The target was a bacterial acetyltransferase.

Target sequence: MKLIFEPLRSTMERAAFACGEPALDAYLHRQARQDMDRAFATVIAACAYTDPEKIVGYYTLNAASIPLTDIPEDARRKMPRYSSIPAVCLGRLAVSREHQGKHMGTLLLIDALARSCRTELAWAVFFVEAKHDRAGDFYRKMMFQPFQDRPNSFWMHRKQAEAIVAKLRG

Starting binder sequence: SAFLVDEDFKKELRGKNAKDALLPFIGLIRYKYRLEQNEKAFEEGKQLAKELAKEFNIDVDVDKILSQ

Predicted complex (target, then binder):
Amino acid sequence: MKLIFEPLRSTMERAAFACGEPALDAYLHRQARQDMDRAFATVIAACAYTDPEKIVGYYTLNAASIPLTDIPEDARRKMPRYSSIPAVCLGRLAVSREHQGKHMGTLLLIDALARSCRTELAWAVFFVEAKHDRAGDFYRKMMFQPFQDRPNSFWMHRKQAEAIVAKLRG
Amino acid sequence: SAFLVDEDFKKELRGKNAKDALLPFIGLIRYKYRLEQNEKAFEEGKQLAKELAKEFNIDVDVDKILSQ
């Protein structure tokens, strides 16, 4: 199935989307369009090329900053001593229930990393808040590291994101 | 080649977390296929991943992972 990743369009079938996490379903149903209109988030939907109004999965990106002290000491030593670090937040990642167990979360994450690496705005850290332990396992397998003293939050240095994305040619 | 396999990547595969470096690469193979549906690039990527898994003794069944 060929996929298209694009900003959420008003014609996409948001109300029909169900991933099984009530907060993620409610967000897409009622809040995502407002956040886009107010520039609080970029919302990217994945749809099948042959059914472009049906949402298979979605993620959100927003600009953020994190305290330098949230970075583990061994990694912090290699960073400038600013009090906060420019960051990109993966605020949400959800897969439609009928498409779960098919590596769709990995595709959404890779698209998010690739999209973030194309921005001209500076950011040093890409981070995510995992909602539960299973989500945390997913991010650890994708080369994310835990923050210092922040349970269920994970981060990746921009250089690592670029190294992953650079393995694609053309 | 549709995928880059350079010395920096091979250095990751020699590390103690070799499987963690190979799995994102397999994810990229799937991602490019889902964007383009290029059968030749997909088979090339799968063959590269199998060769890397064998060369670096990584316990991953690439054919199984990439079969839907």

All structures were predicted, and every outcome rested on a computed assessment of their interfaces rather than on measurement.

The first trial introduced Arg30Met and Arg34Met into helix 2 of the binder, and the pair was predicted to be beneficial. Met30 stayed against the target's His103 but gave up Leu107. Met34 preserved the arginine's packing on target Leu3 and Leu107 and its backbone hydrogen bond with Leu3, and also reached target Met1, whose backbone gained a hydrogen bond from binder Gln37. Uncharged side chains probably suited this largely nonpolar patch better, although neither mutation could be credited separately. Both were carried forward.

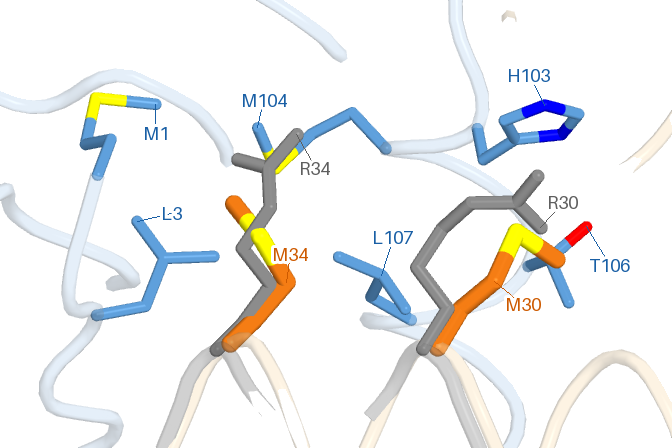
Arg30Met and Arg34Met near target Met1, Leu3, His103 and Leu107, with old side chains in gray, new ones in orange and target residues in blue. Each close-up shows one of several predicted models, with close polar atoms joined by dashes; the text counts only contacts that most of the models share.

Trial 2 made Lys32Ile in the same helix, and predicted affinity was far lower than for the running best. Isoleucine rested against target Leu168 as lysine had, but the neighbouring binder residue Tyr31 lost its own contact with that leucine. The branched side chain may have disturbed local packing, though so small a change in contacts did not fully explain the loss.

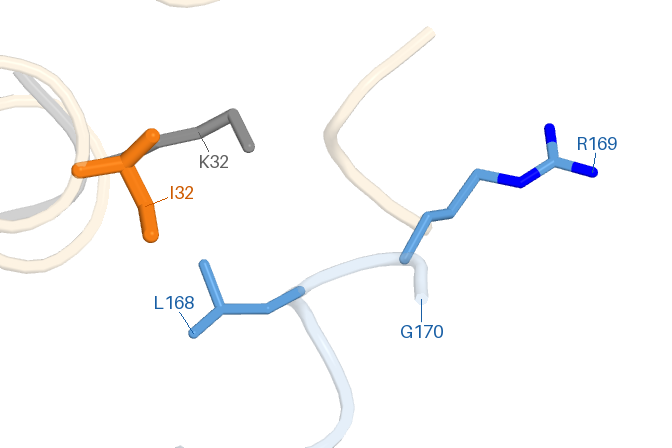
Lys32Ile beside target Leu168, Arg169 and Gly170.

Trial 3 combined Phe9Asp in helix 1 with Phe25Tyr in helix 2 and was predicted to be strongly deleterious. Both phenylalanines had lain against target Lys167, and the variant could not be placed reliably on the target. Aspartate can pair with a lysine's charged tip, but it may have been a poor substitute for a ring covering the hydrocarbon stem.

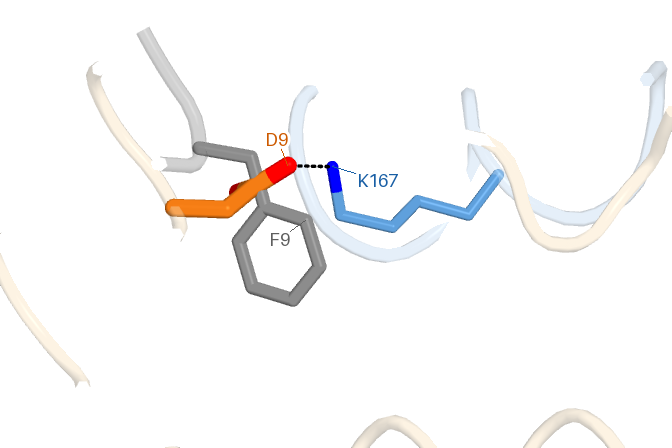
Phe9Asp beside target Lys167.

In trial 4, Ala2Glu and Leu4Tyr, both in the binder's N-terminal loop, lowered predicted affinity. Position 2 kept its backbone hydrogen bond with target Arg169. Tyr4, like leucine, bonded to the backbone of target Lys167 and lay against Lys167 and Arg169. The acid and the ring thus brought no new interaction, and the contacts left the decline unexplained.

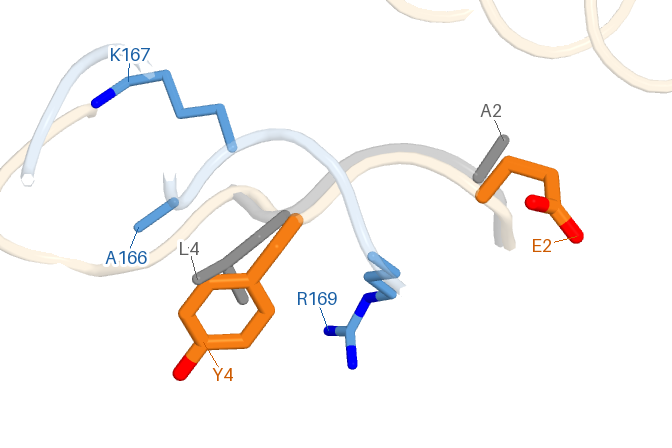
Ala2Glu and Leu4Tyr with target Ala166, Lys167 and Arg169.

Leu4Trp and Phe25Asp followed in trial 5, where predicted affinity fell steeply. Leu4 and Phe25 had both contacted target Lys167, one from the loop and the other from helix 2, and no dependable bound arrangement emerged after their replacement. The bulk of tryptophan, the introduction of charge at a hydrophobic position, or both could have been responsible.

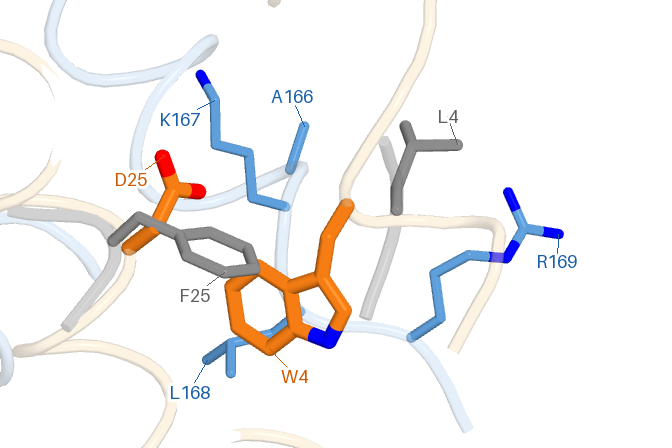
Leu4Trp and Phe25Asp, overlaid on the earlier design's pose, with target Ala166, Lys167, Leu168 and Arg169.

Trial 6 paired Leu4Glu with Ile65Gln in helix 4, a combination predicted to be deleterious. Glu4 retained the backbone hydrogen bond with target Lys167 and the contact with Arg169, but no longer packed against the lysine. Position 65 still bonded to target His103 through its backbone, an interaction that needs no particular side chain. Reduced nonpolar cover of Lys167 was a plausible cost, as was an effect of glutamine on the binder's own fold.

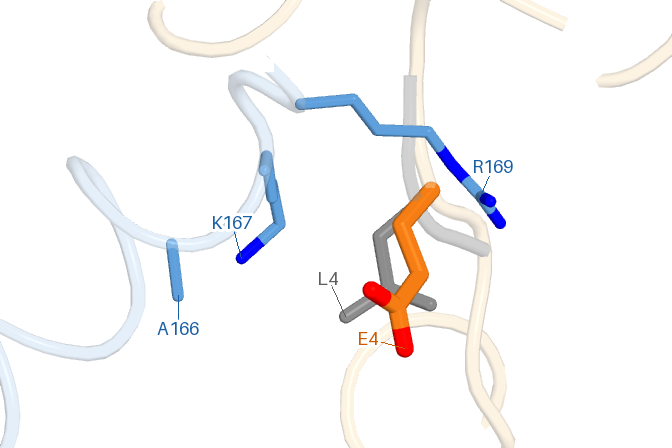
Leu4Glu with target Ala166, Lys167 and Arg169.

With Asp20Asn and Ile29Val, both in helix 2, trial 7 gave a higher predicted affinity. Asp20 had only grazed target Arg140, Lys141 and Met143, whereas Asn20 formed a hydrogen bond to the backbone of Arg140 and settled against Lys141. Unlike a carboxylate, an amide can donate a hydrogen bond to a backbone carbonyl, which may explain why losing a negative charge beside basic residues was favourable. Position 29 had no consistent target contact in either form, though an indirect contribution could not be excluded. Both mutations entered the running best.

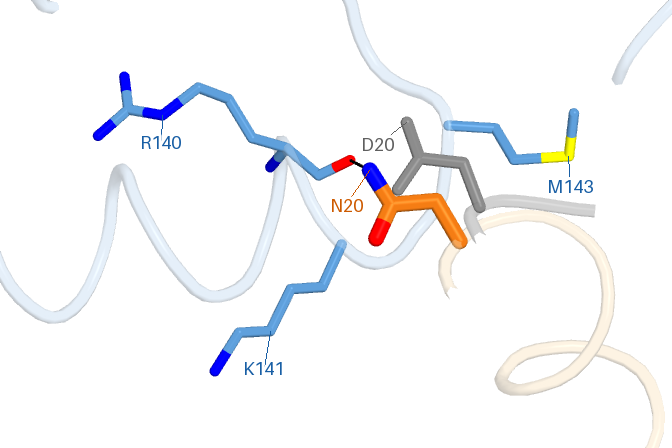
Asp20Asn with target Arg140, Lys141 and Met143.

Trial 8 tested Phe3His in the N-terminal loop and Glu12Lys in helix 1, which together were predicted to be highly deleterious. Phe3 had packed against target Leu168, and Glu12 had formed a salt bridge with target Lys167. The variant's position on the target was too uncertain to assign new contacts. Charge reversal probably turned attraction to Lys167 into repulsion, while histidine offered a more polar partner for the leucine.

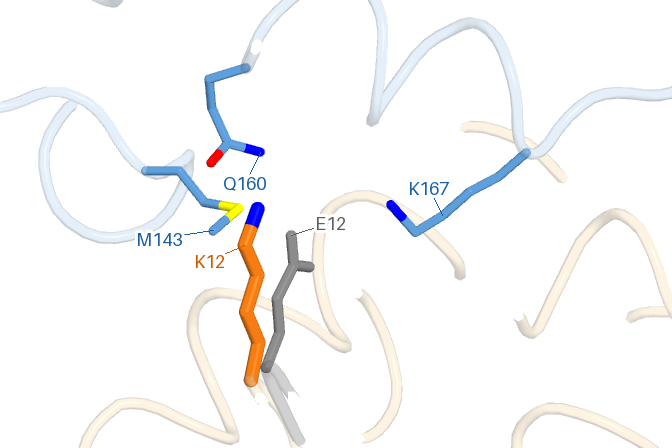
Glu12Lys, overlaid on the earlier design's pose, with target Met143, Gln160 and Lys167.

Trial 9 placed Pro24Asp and Tyr31Arg in helix 2, and predicted affinity was much lower. Pro24 had sat against target Met142, Met143 and Ile164. Tyr31 had been lodged among target Phe5, Leu107, Ile110, Asp111 and Leu168, with a hydrogen bond to Asp111. No trustworthy complex was obtained for the variant, presumably because burying charges on these mostly hydrophobic surfaces was costly, even with Asp111 available to the arginine.

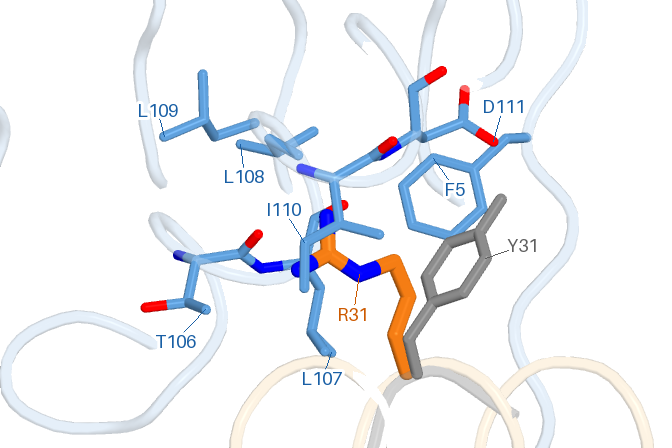
Tyr31Arg, overlaid on the earlier design's pose, with target Phe5, Leu107, Ile110 and Asp111.

Phe9Met and Ile65Asn, the mutations of trial 10, were predicted to be strongly deleterious. Met9 still touched target Lys167, and Asn65 kept the backbone hydrogen bond to target His103. The losses lay elsewhere, as binder Phe3 left target Leu168 and binder Asn20 lost its bond to target Arg140. Such indirect effects suggested that Phe9, Ile65 or both helped to hold the binder in shape.

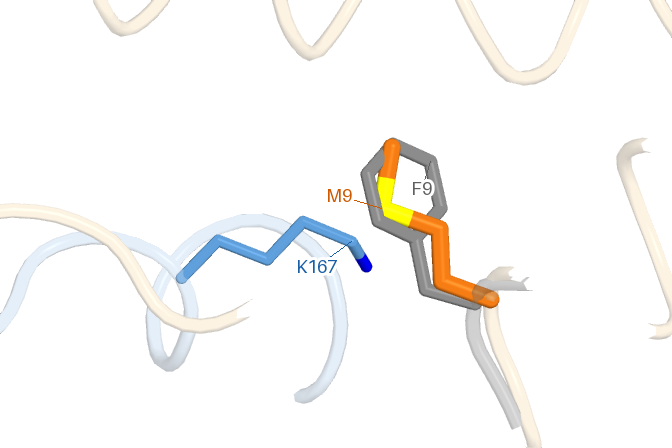
Phe9Met beside target Lys167.

Trial 11 brought together Leu4Glu and Asn20Tyr, and predicted affinity decreased. This time Glu4 kept the leucine's contacts and added a salt bridge with target Arg169. Tyr20 remained against target Lys141 but lacked the hydrogen bond to the Arg140 backbone. The new ion pair apparently did not compensate for losing that bond, the leucine's hydrophobic character, or both.

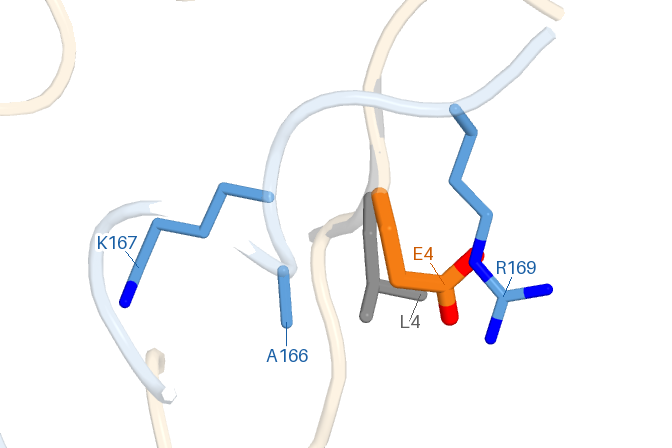
Leu4Glu beside target Ala166, Lys167 and Arg169.

In trial 12, the single mutation Pro24Val was predicted to be beneficial. Valine occupied the same target patch of Met142, Met143 and Ile164. Elsewhere, binder Leu4 gained contact with target Ala166, while binder Phe3, Leu23 and Phe25 ceased to pack against target Leu168, Lys141 and Lys167, respectively. These shifts did not by themselves explain the gain. Valine may have fitted the nonpolar patch better, or steadied helix 2 by supplying the backbone amide hydrogen that proline lacks. The variant became the running best.

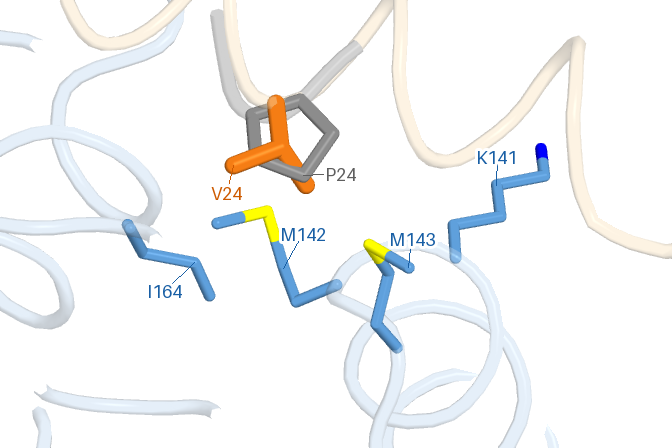
Pro24Val with target Lys141, Met142, Met143 and Ile164.

Trial 13 introduced Phe3Tyr and Phe25Asp, which sharply reduced predicted affinity. Both phenylalanines had by then made only marginal contact with the target. Tyr3 found no stable partner, whereas Asp25 formed a salt bridge with target Lys167, and binder Met30 reached target Leu107. However, binder Leu4 lost its packing on target Ala166 and Lys167 along with its backbone hydrogen bond. The salt bridge seemed a poor exchange for the loop's attachment, and the rings may have had structural roles beyond their direct contacts.

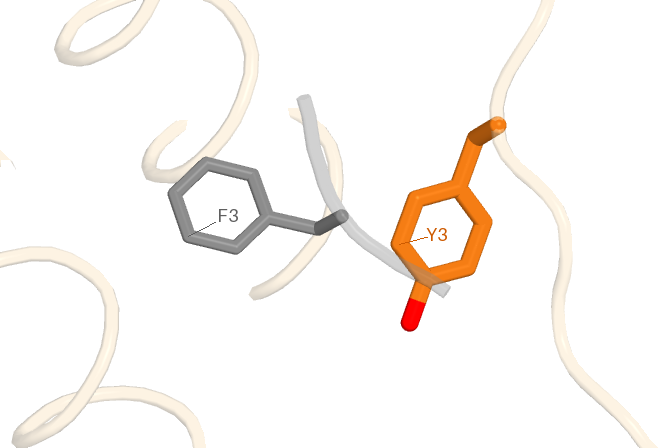
Phe3Tyr, with the old binder overlaid on the new pose and no target residue near enough to be drawn.

Ser1Tyr and Met30Leu, made in trial 14, were predicted to be deleterious. At the binder's N terminus, serine had merely brushed target Gly170, and tyrosine was similarly peripheral to Arg169 and Gly170. Leu30 kept target His103 and added Leu107, while binder Leu4 lost target Ala166. That loss may have mattered, but the contacts did not clearly identify a cause.

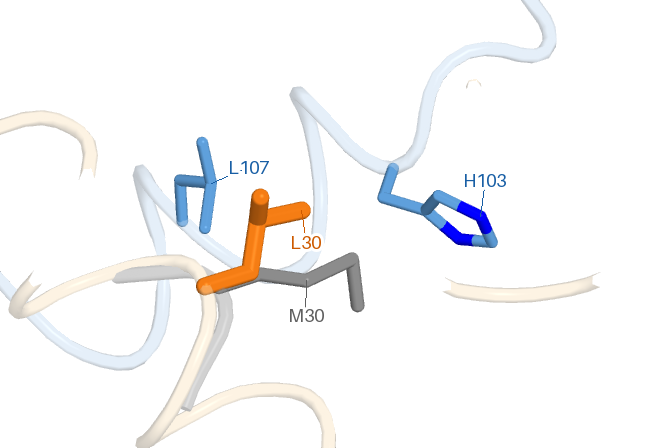
Met30Leu with target His103 and Leu107.

For Leu28Lys and Tyr31Leu in trial 15, predicted affinity was far lower. Leu28 had nestled among target Ile110, Ile164, Lys167 and Leu168, one helical turn from Tyr31. The variant adopted a different pose, in which Lys28 only skimmed target Met143 and Leu31 retained just Leu168 of the tyrosine's partners, with no hydrogen bond to Asp111. Adding a charge and removing the aromatic ring probably dismantled the hydrophobic centre of the interface.

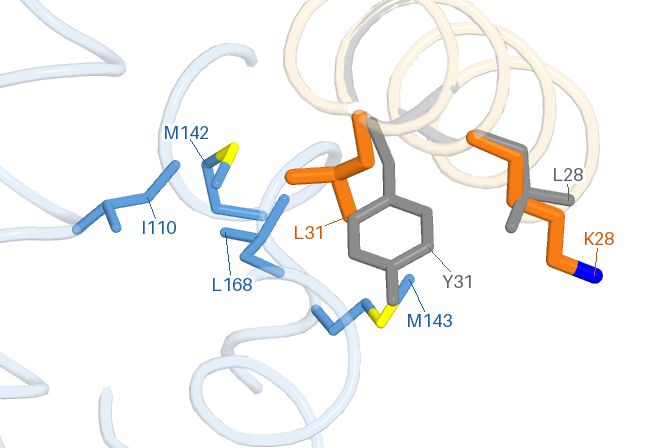
Leu28Lys and Tyr31Leu, with the old binder overlaid on the new pose, near target Ile110, Met142, Met143 and Leu168.

Trial 16 combined Leu4Lys with Lys32Arg and was predicted to be neutral. Lys4 reproduced the leucine's packing on target Ala166 and Lys167, plausibly through its aliphatic stem, and kept the backbone hydrogen bond. Arg32 bonded to the backbone of target Leu168, which Lys32 had scarcely reached, and binder Met30 gained target Leu107. Against this, binder Glu12 lost its salt bridge with target Lys167 and binder Ile65 its bond to target His103. Gains and losses appeared to cancel, and neither mutation was retained.

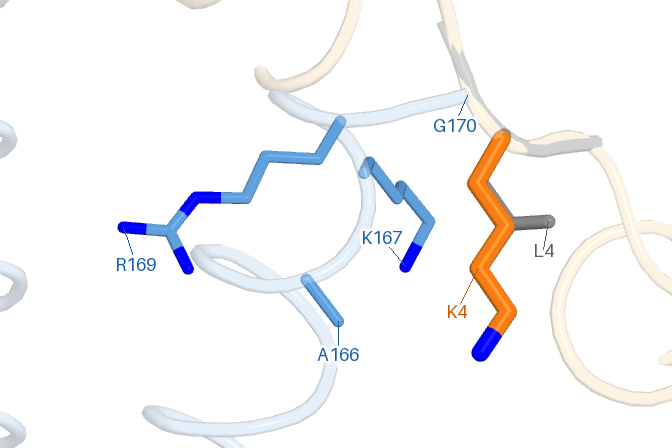
Leu4Lys with target Ala166, Lys167, Arg169 and Gly170.

The best design overall was therefore that of trial 12, carrying Asp20Asn, Pro24Val, Ile29Val, Arg30Met and Arg34Met. Its predicted affinity was far higher than that of the starting design, and its interface was modelled with confidence.

Final binder sequence: SAFLVDEDFKKELRGKNAKNALLVFIGLVMYKYMLEQNEKAFEEGKQLAKELAKEFNIDVDVDKILSQ

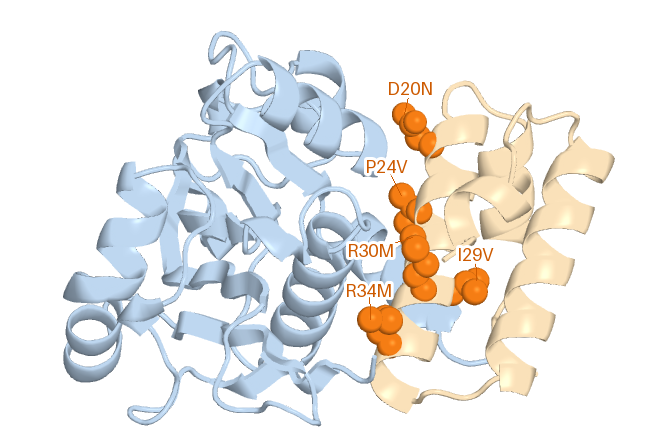
The whole final complex, with the target in pale blue, the binder in pale orange and side chains that differ from the start as orange spheres.

Taken together, the predictions favoured a binder whose helix 2 presented a largely nonpolar face. At its centre, Leu28 and Tyr31 covered the target surface around Ile110 and Leu168, with the tyrosine also bonding to Asp111. On one side, valine was preferred to proline at position 24 against target Met142, Met143 and Ile164, and a small amide at position 20 engaged the Arg140 backbone. On the other, methionines at positions 30 and 34 were jointly preferred to arginines near target His103, Leu107 and Met1. Target Lys167 formed a second focus, held by the backbone and aliphatic side chain of binder Leu4, the ring of Phe9 and the negative charge of Glu12.

The predictions disfavoured isoleucine at binder position 32, as well as variants that put charge at positions 9, 24, 25, 28 or 31, reversed it at position 12, placed aromatic or acidic residues at position 4, or made Phe3 or Ile65 more polar. Apart from Lys32Ile, these cautions came from paired mutations and could not be assigned to single residues. New salt bridges did not raise predicted affinity where existing packing or hydrogen bonds to the target backbone were lost alongside them.